# A two-helix minibinder against V-type ATP synthase subunit F

The target was V-type ATP synthase subunit F from unclassified Planctomycetota, possibly a single domain of it: MLKILAIVEPEIARGLRLSGVETRIAHSPTQVKDCLVETLRSKDCGIVIVDKAHVDSFNEGTKRLIEESSVPLVVPLPLNMKWSKDSDKGGDTYVKDMIRHAIGYHIKIK

The starting binder had 63 residues: DREMIRIRIRMLEDLIDRTENAIESLEEKEEEDPDDDEVKDFISFHKNFLKQLKALREILEEQ

Predicted starting complex, target first:
Amino acid sequence: MLKILAIVEPEIARGLRLSGVETRIAHSPTQVKDCLVETLRSKDCGIVIVDKAHVDSFNEGTKRLIEESSVPLVVPLPLNMKWSKDSDKGGDTYVKDMIRHAIGYHIKIK
Amino acid sequence: DREMIRIRIRMLEDLIDRTENAIESLEEKEEEDPDDDEVKDFISFHKNFLKQLKALREILEEQ
């Protein structure tokens, strides 16, 4: 059975565990990259959630690795324990467009 | 590759349901202790996470 995994900082992991999401703890973009590479090799995840802020700091090689992965589907999400007014901008259409652009290599855009 | 898309949609539907249940449980805790800022932060976090999960499900459903 494929699973959903989140590679996140400890504070976010505490939140995600309330929903029963399996988590791997990472404190920096380098640690996220290392965890991600291990996860890509294990092939037991259908979806891997990563913090978009860390992904945005990756070099182009690492960004391409994420974009080329089809199993798991790597989904960069803006994850914050405390939400500010800036993170509430846009509503549902904004969130969908952001996610569509983040995983656009693996989806058809109309 | 449609089987993988269906599997991911089912995974998201399950997680959406679990996230909704977590929000309900947290809101009950907030009613019992309205001064608990950590509970408020978890509610806000999960409500935003739920939006993101629903958006991802919709994107996959369009495929």
């Amino acid at each position: 059975m494929l699973k959903i995994l989140a590679i996140v900082e400890p504070e976010i992991a505490r939140g995600l565990r309330l929903s029963g999401v399996e988590t791997r703890i990472a404190h920096s973009p380098t640690q996220v990259k290392d965890c991600l590479v291990e996860t890509l090799r294990s092939k037991d995840c259908g979806i891997v959630i990563v913090d978009k802020a860390h992904v945005d700091s990756f070099n182009e090689g690492t960004k391409r690795l994420i974009e080329e992965s089809s199993v798991p589907l790597v989904v960069p999400l803006p994850l914050n324990m405390k939400w500010s007014k800036d993170s509430d901008k846009g509503g549902d259409t904004y969130v969908k467009d952001m996610i569509r652009h983040a995983i656009g290599y693996h989806i058809k855009i109309k | 590759d449609r089987e993988m898309i269906r599997i991911r949609i089912r995974m998201l539907e399950d997680l959406i349901d679990r996230t909704e249940n977590a929000i309900e449980s947290l809101e009950e805790k907030e009613e019992e202790d309205p001064d608990d800022d950590e509970v408020k932060d978890f509610i806000s976090f999960h409500k935003n996470f739920l939006k993101q999960l629903k958006a991802l499900r919709e994107i996959l459903e369009e495929q």

The site combined hydrophobic strand residues of the target (I4, I47, I49, L73, V75, L77) with flanking helices and loops bearing charges such as R14, K96 and R100. The binder laid both its helices across this surface. Every structure and outcome below was predicted by a structural model and, however plausible, has not been verified by measurement. Each step was compared with the incumbent, the best design up to that point.

Step 1. Mutation of F to L at position 42, in the binder's second helix, left predicted binding unchanged. The phenyl ring had touched target R14, G15, L18 and M81, whereas leucine reached only L18. The ring's wider coverage was apparently dispensable, and the starting design remained the incumbent.

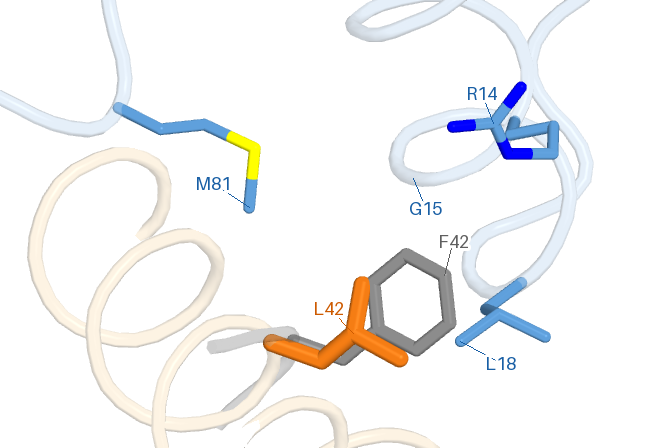
F to L at position 42, with the old side chain in gray, the new in orange, and target R14, G15, L18 and M81 in blue. Dashes in these pictures mark polar contacts in a single prediction; the text follows the consensus of the predictions, so the two can differ.

Step 2. Four mutations, L to Y at position 15, N to A at 48, L to A at 56 and Q to K at 63, made the design far less likely to bind, by the model. The original residues had met target I4 and V21, W83, V75, and I107 and K108, respectively. The variant could not be placed reliably, so crowding at 15 and a cavity at 56 were only possible explanations.

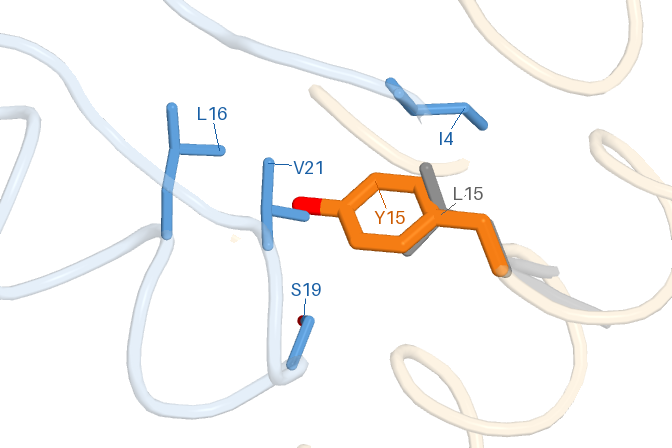
L to Y at position 15, overlaid on the incumbent's pose, with target I4, L16, S19 and V21.

Step 3. Changing D to S at position 17 made no appreciable difference to predicted binding. Neither residue, on the first helix, kept contact with the target, so the acid probably contributed little to recognition.

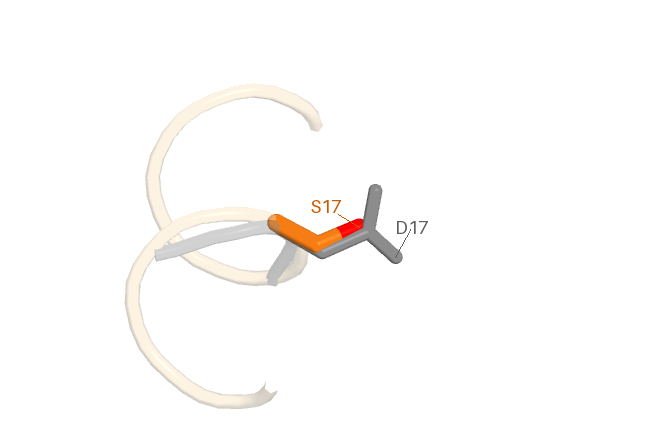
D to S at position 17, with no target residue near enough to show.

Step 4. Mutation of M to L at position 11 was computed to be neutral. Methionine had lain against target K3, I4 and G46, and leucine kept K3 and I4 while exchanging G46 for L2. Either hydrophobic shape seemed adequate for this patch.

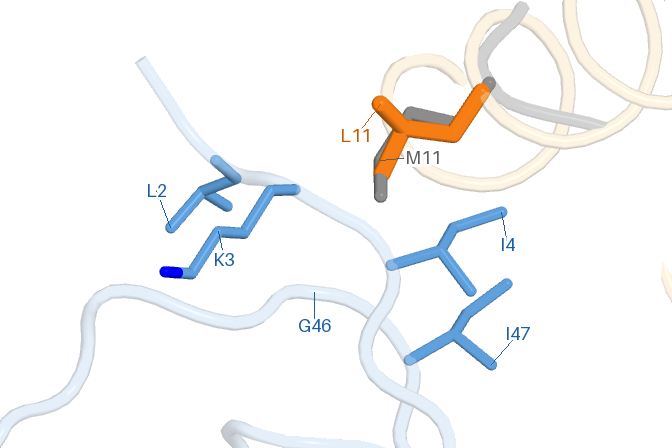
M to L at position 11, with target L2, K3, I4, G46 and I47.

Step 5. Mutation of R to Q at position 8 was predicted to improve binding. Glutamine preserved arginine's hydrogen bonds to the backbone of target G46 and S70 and its contact with I47, but no longer reached L73. Binder L60 now touched L73, while binder M11 gained target I47 and binder F49 gained target L77. A shorter, neutral donor may have satisfied the backbone while letting the hydrophobic surfaces settle together. This variant became the incumbent.

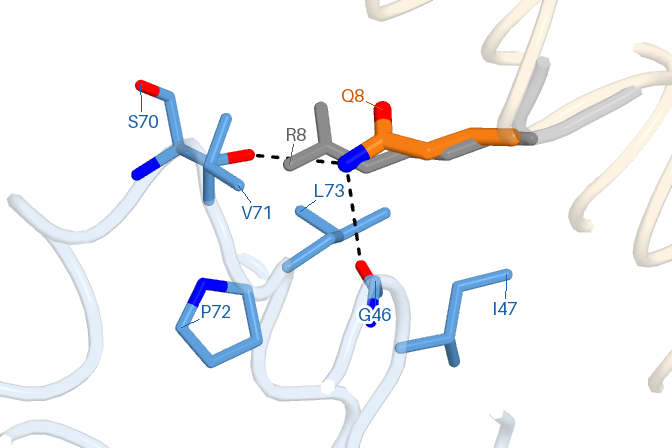
R to Q at position 8, with target G46, I47, S70 and L73.

Step 6. Predicted binding was unchanged by mutation of I to R at position 5. Neither side chain engaged the target persistently, which probably explained why a charge could replace a hydrocarbon there.

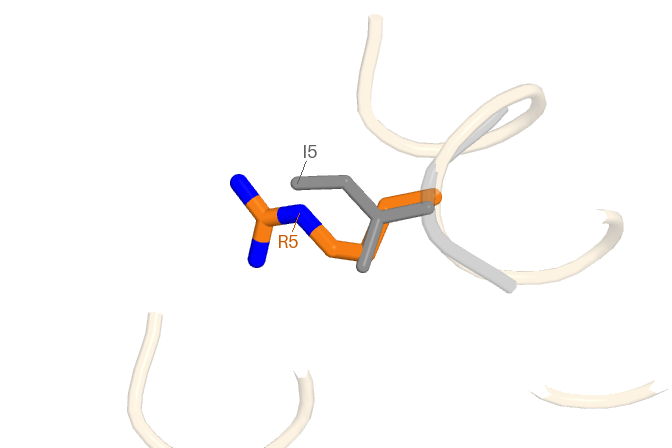
I to R at position 5, with no target residue in range.

Step 7. Mutation of E to A at position 28 neither helped nor hindered predicted binding. This first-helix position lay off the interface with either residue. Elsewhere, binder F49 lost touch with target L77 at no evident cost.

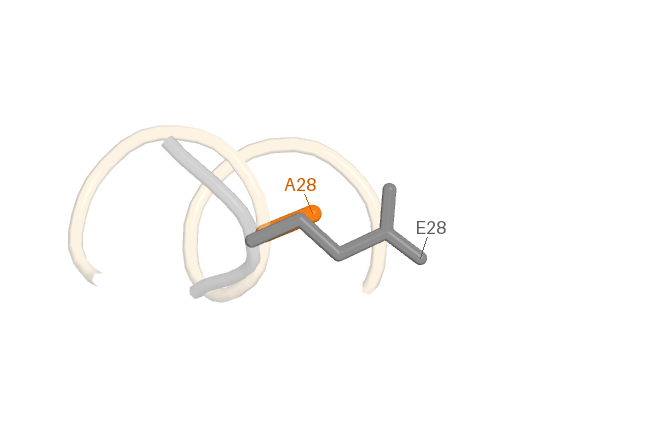
E to A at position 28, with no target residue nearby.

Step 8. Mutation of F to L at position 42, now alongside Q8, was computed to be neutral. Leucine retained target L18 and M81 but gave up R14 and G15. As in step 1, a smaller hydrophobe appeared sufficient, and the incumbent kept F42.

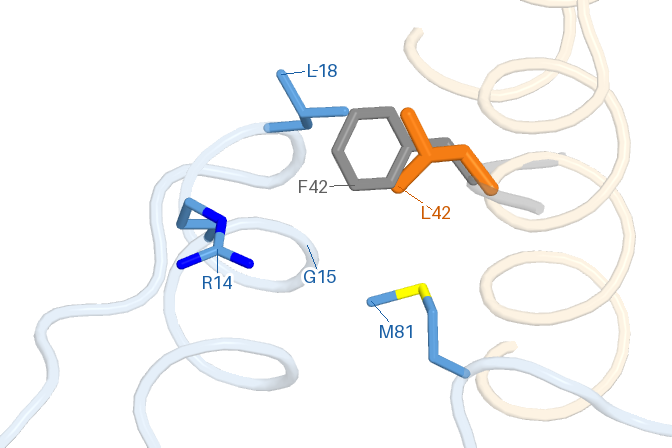
F to L at position 42, with target R14, G15, L18 and M81.

Step 9. Together, Q to K at position 52, L to Y at 56, E to K at 58 and E to D at 62 were predicted to impair binding severely. Binder Q52 had hydrogen-bonded to the backbone of target P78 and touched L77 and I99; lysine instead lay against W83 and V95. Tyrosine added target L73 to leucine's contacts with V75 and I99. The salt bridges from 58 and 62 to target K96, and from 62 to R100, disappeared. These polar losses may have outweighed the added contact, though no mutation was isolated.

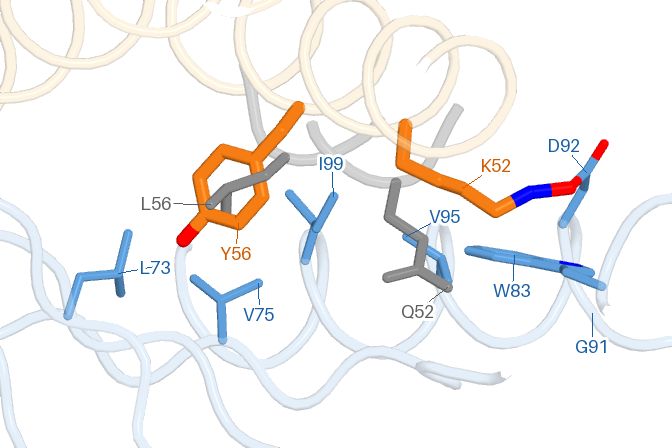
Q to K at position 52 and L to Y at 56, with target L73, V75, W83, V95 and I99.

Step 10. With K changed to F at position 51, the design was about as likely to bind, by the model. A salt bridge to target D88 gave way to ring contacts with D92 and V95. The new packing may have offset the lost ion pair, or neither mattered much.

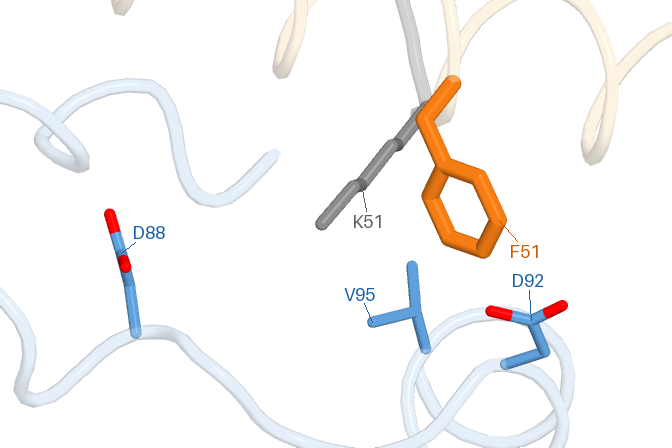
K to F at position 51, with target D88, D92 and V95.

Step 11. Mutation of I to W at position 59 left predicted binding essentially the same. Isoleucine had rested against target K96, I99 and R100, while the indole reached I103 and G104, and binder E62 lost its bridge to K96. This end of the site seemed open enough to accommodate bulk without rewarding it.

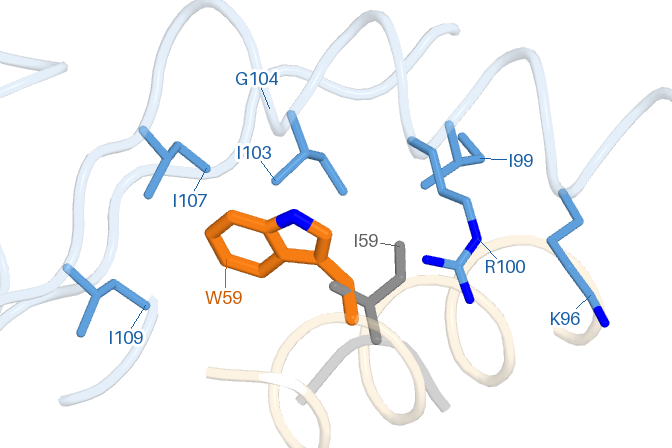
I to W at position 59, with target K96, I99, R100, I103 and G104.

Step 12. The combination of R to Q at position 18, A to I at 22, N to Q at 48 and E to K at 58 was computed to be neutral. Binder Q18 lost arginine's hydrogen bond to the backbone of target S19, and I22, like alanine, touched target L18. Binder Q48 stayed against target W83 without asparagine's hydrogen bond. Binder K58 replaced a salt bridge with a positive charge beside target K96. Tolerance of that reversal suggested that it had not caused the decline in step 9 by itself.

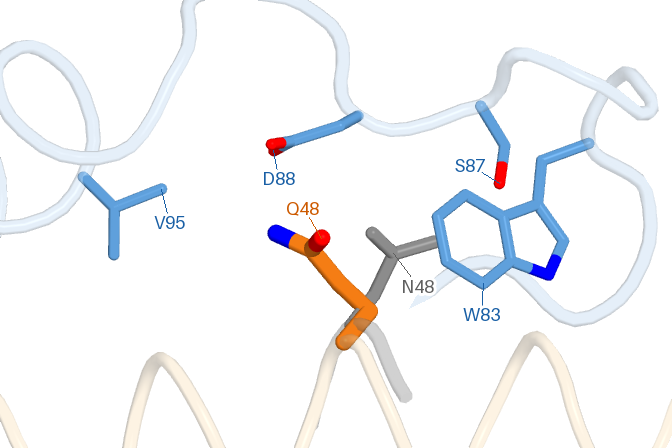
N to Q at position 48, with target W83, S87, D88 and V95.

Step 13. No real change in predicted binding followed mutation of L to H at position 60. Both side chains touched target L73 from near the binder's C terminus, so this contact apparently accepted a more polar partner.

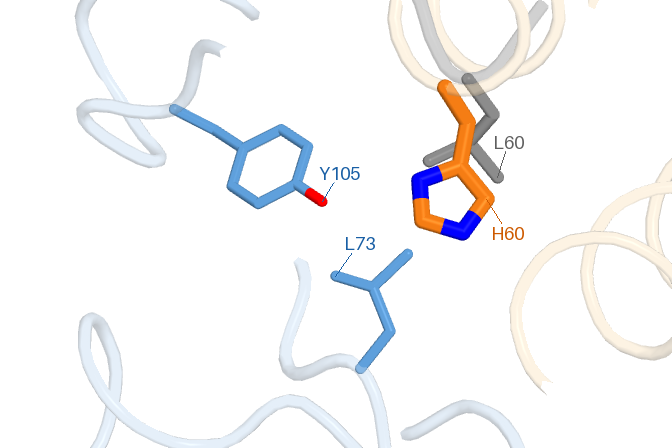
L to H at position 60, with target L73 and Y105.

Step 14. Mutation of L to P at position 12 greatly reduced predicted binding. Proline still touched target I47, as leucine had, so the contacts explained little. Proline lacks the amide hydrogen needed within a helix, and it probably destabilized the segment presenting binder Q8, M11 and L15.

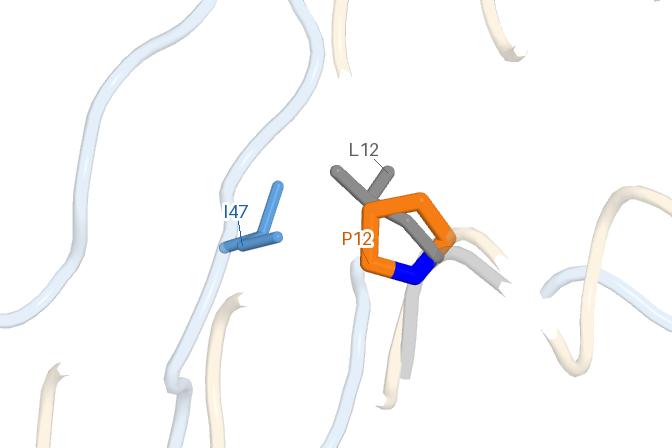
L to P at position 12, with target I47.

Step 15. Mutations of E to K at position 20, K to Q at 29, E to A at 32 and H to L at 46 were together computed to be favorable. Only position 46 engaged the target. Histidine had hydrogen-bonded to target S19 and the backbone of G15 and touched L18; leucine kept just the L18 contact. Leucine may have been cheaper to bury, or the other mutations may have helped through charge or helix stability, but the credit could not be divided. All four passed into the new incumbent.

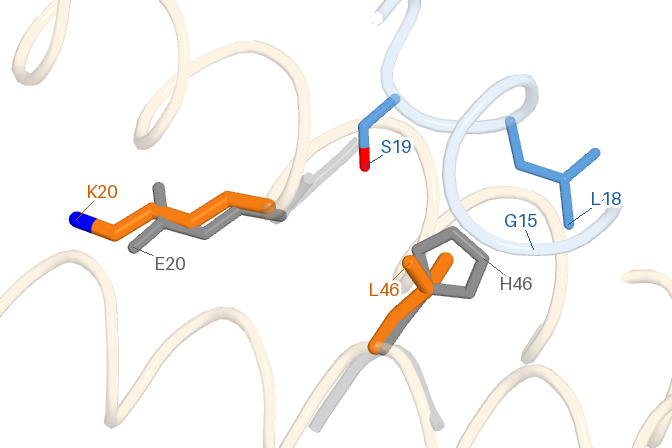
H to L at position 46 and E to K at 20, with target G15, L18 and S19.

Step 16. Predicted binding fell sharply with M to L at position 4, R to Y at 18, L to F at 26 and F to N at 45. Binder L4 kept target V71 but traded L2 for S70, Y18 only grazed target S19 where arginine had made a hydrogen bond, and F26 retained target L18. Binder F45 had nestled among target I12, G15, L16, L79 and M81, none of which asparagine held. Vacating that largely nonpolar pocket was the likeliest cause, although it was not tested alone.

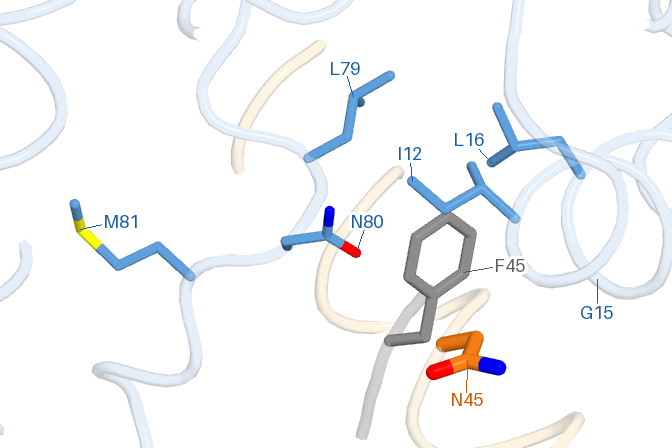
F to N at position 45, with target I12, G15, L16, L79 and M81.

Step 17. Mutation of M to L at position 11, in the new incumbent, left predicted binding unchanged. Leucine kept target L2, K3 and I4 but fell short of G46 and I47. As in step 4, methionine's longer reach seemed unnecessary, and the incumbent stood.

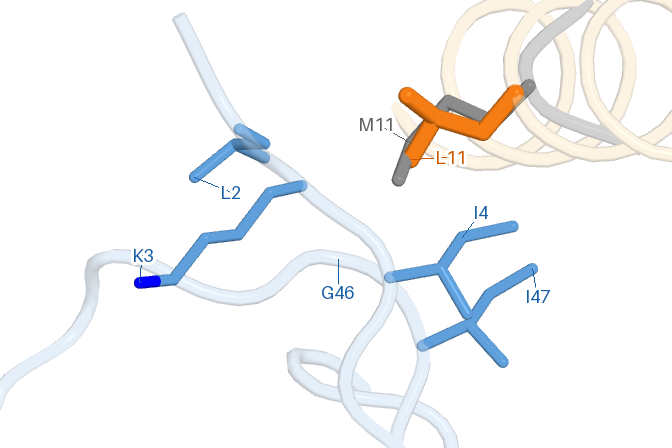
M to L at position 11, with target L2, K3, I4, G46 and I47.

Step 18. Combining L to Y at position 12, E to R at 38, K to E at 51 and L to M at 56 was computed to be highly unfavorable. The leucines had touched target I47 and V75, while binder E38 and K51 had paired with target R14 and D88. No dependable arrangement of the complex emerged. Repulsion from the reversed charges and crowding by tyrosine were plausible but unconfirmed causes.

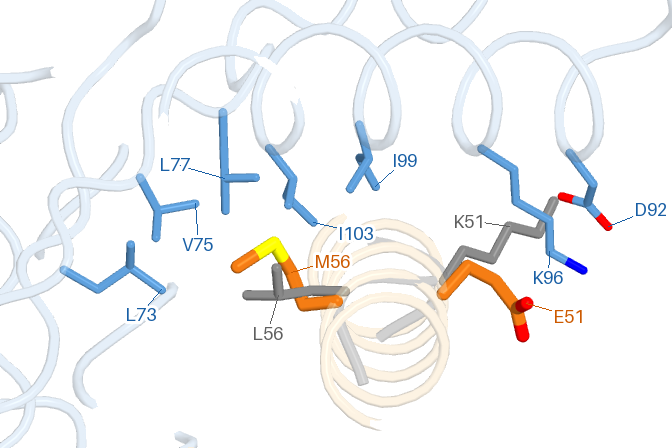
L to M at position 56 and K to E at 51, with target L73, V75, L77, D92 and K96.

Step 19. Mutations of Q to G at position 8, F to M at 49, Q to Y at 52 and A to V at 55 left the design much less likely to bind, by the model. Glycine forfeited the hydrogen bonds to target G46 and S70, and methionine kept target L16 but lost I49 and L77. Tyrosine spread onto target W83, V95 and M98 but lost the hydrogen bond to P78, while valine added target I99. As in step 9, extra contact apparently failed to compensate for lost polar anchors, though the mutations were not separated.

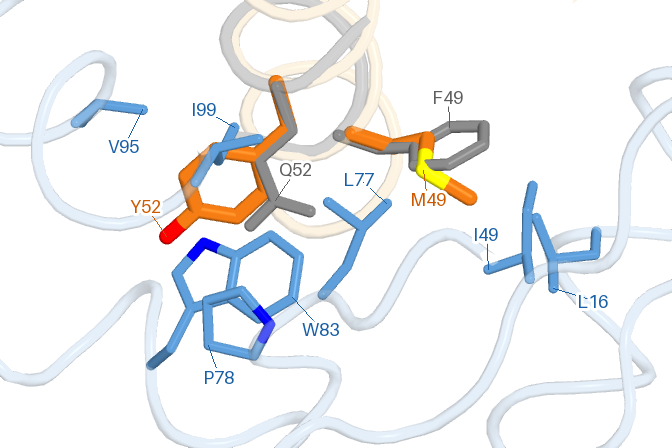
Q to Y at position 52 and F to M at 49, with target L16, I49, L77, P78 and W83.

The best design was the incumbent from step 15. It differed from the start by R to Q at position 8, E to K at 20, K to Q at 29, E to A at 32 and H to L at 46. Its predicted binding was improved, and its interface was modelled with confidence.

Its sequence was: DREMIRIQIRMLEDLIDRTKNAIESLEEQEEADPDDDEVKDFISFLKNFLKQLKALREILEEQ

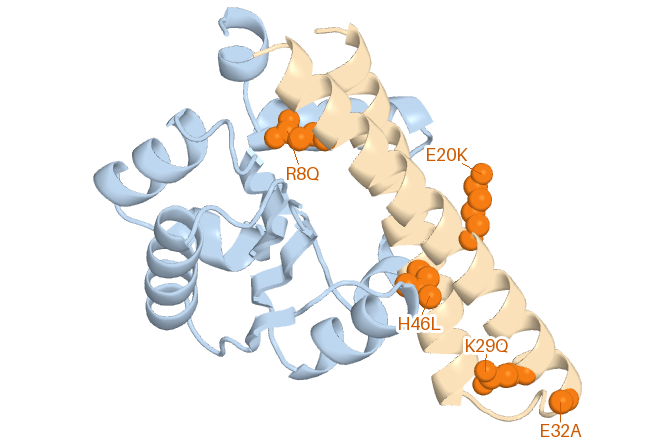
The final complex, with the target in pale blue, the binder in pale orange and the changed side chains as orange spheres.

For this target, the predictions favored a hydrophobic face held by hydrogen bonds to the target's backbone. Glutamine was preferred to arginine at binder position 8, facing target G46 and S70, and the best design kept glutamine at 52, facing target P78. Its nonpolar core comprised binder L12 and L15 over target I47, I4 and V21, the rings of binder F45 and F49 around target L16, and binder L56 over target V75. Evidence for these residues, and for Q52, came mostly from combined mutations. Leucine at 46 belonged to a favorable set. Binder positions 11, 42 and 59 accepted other hydrophobes, and 51 and 60 were also permissive.

The predictions argued most directly against proline at position 12, within the first helix. They also cautioned against a small polar residue at 45, trading backbone hydrogen bonds for bulk, and disrupting several salt bridges at once, so they favored retaining acids opposite target R14 and R100.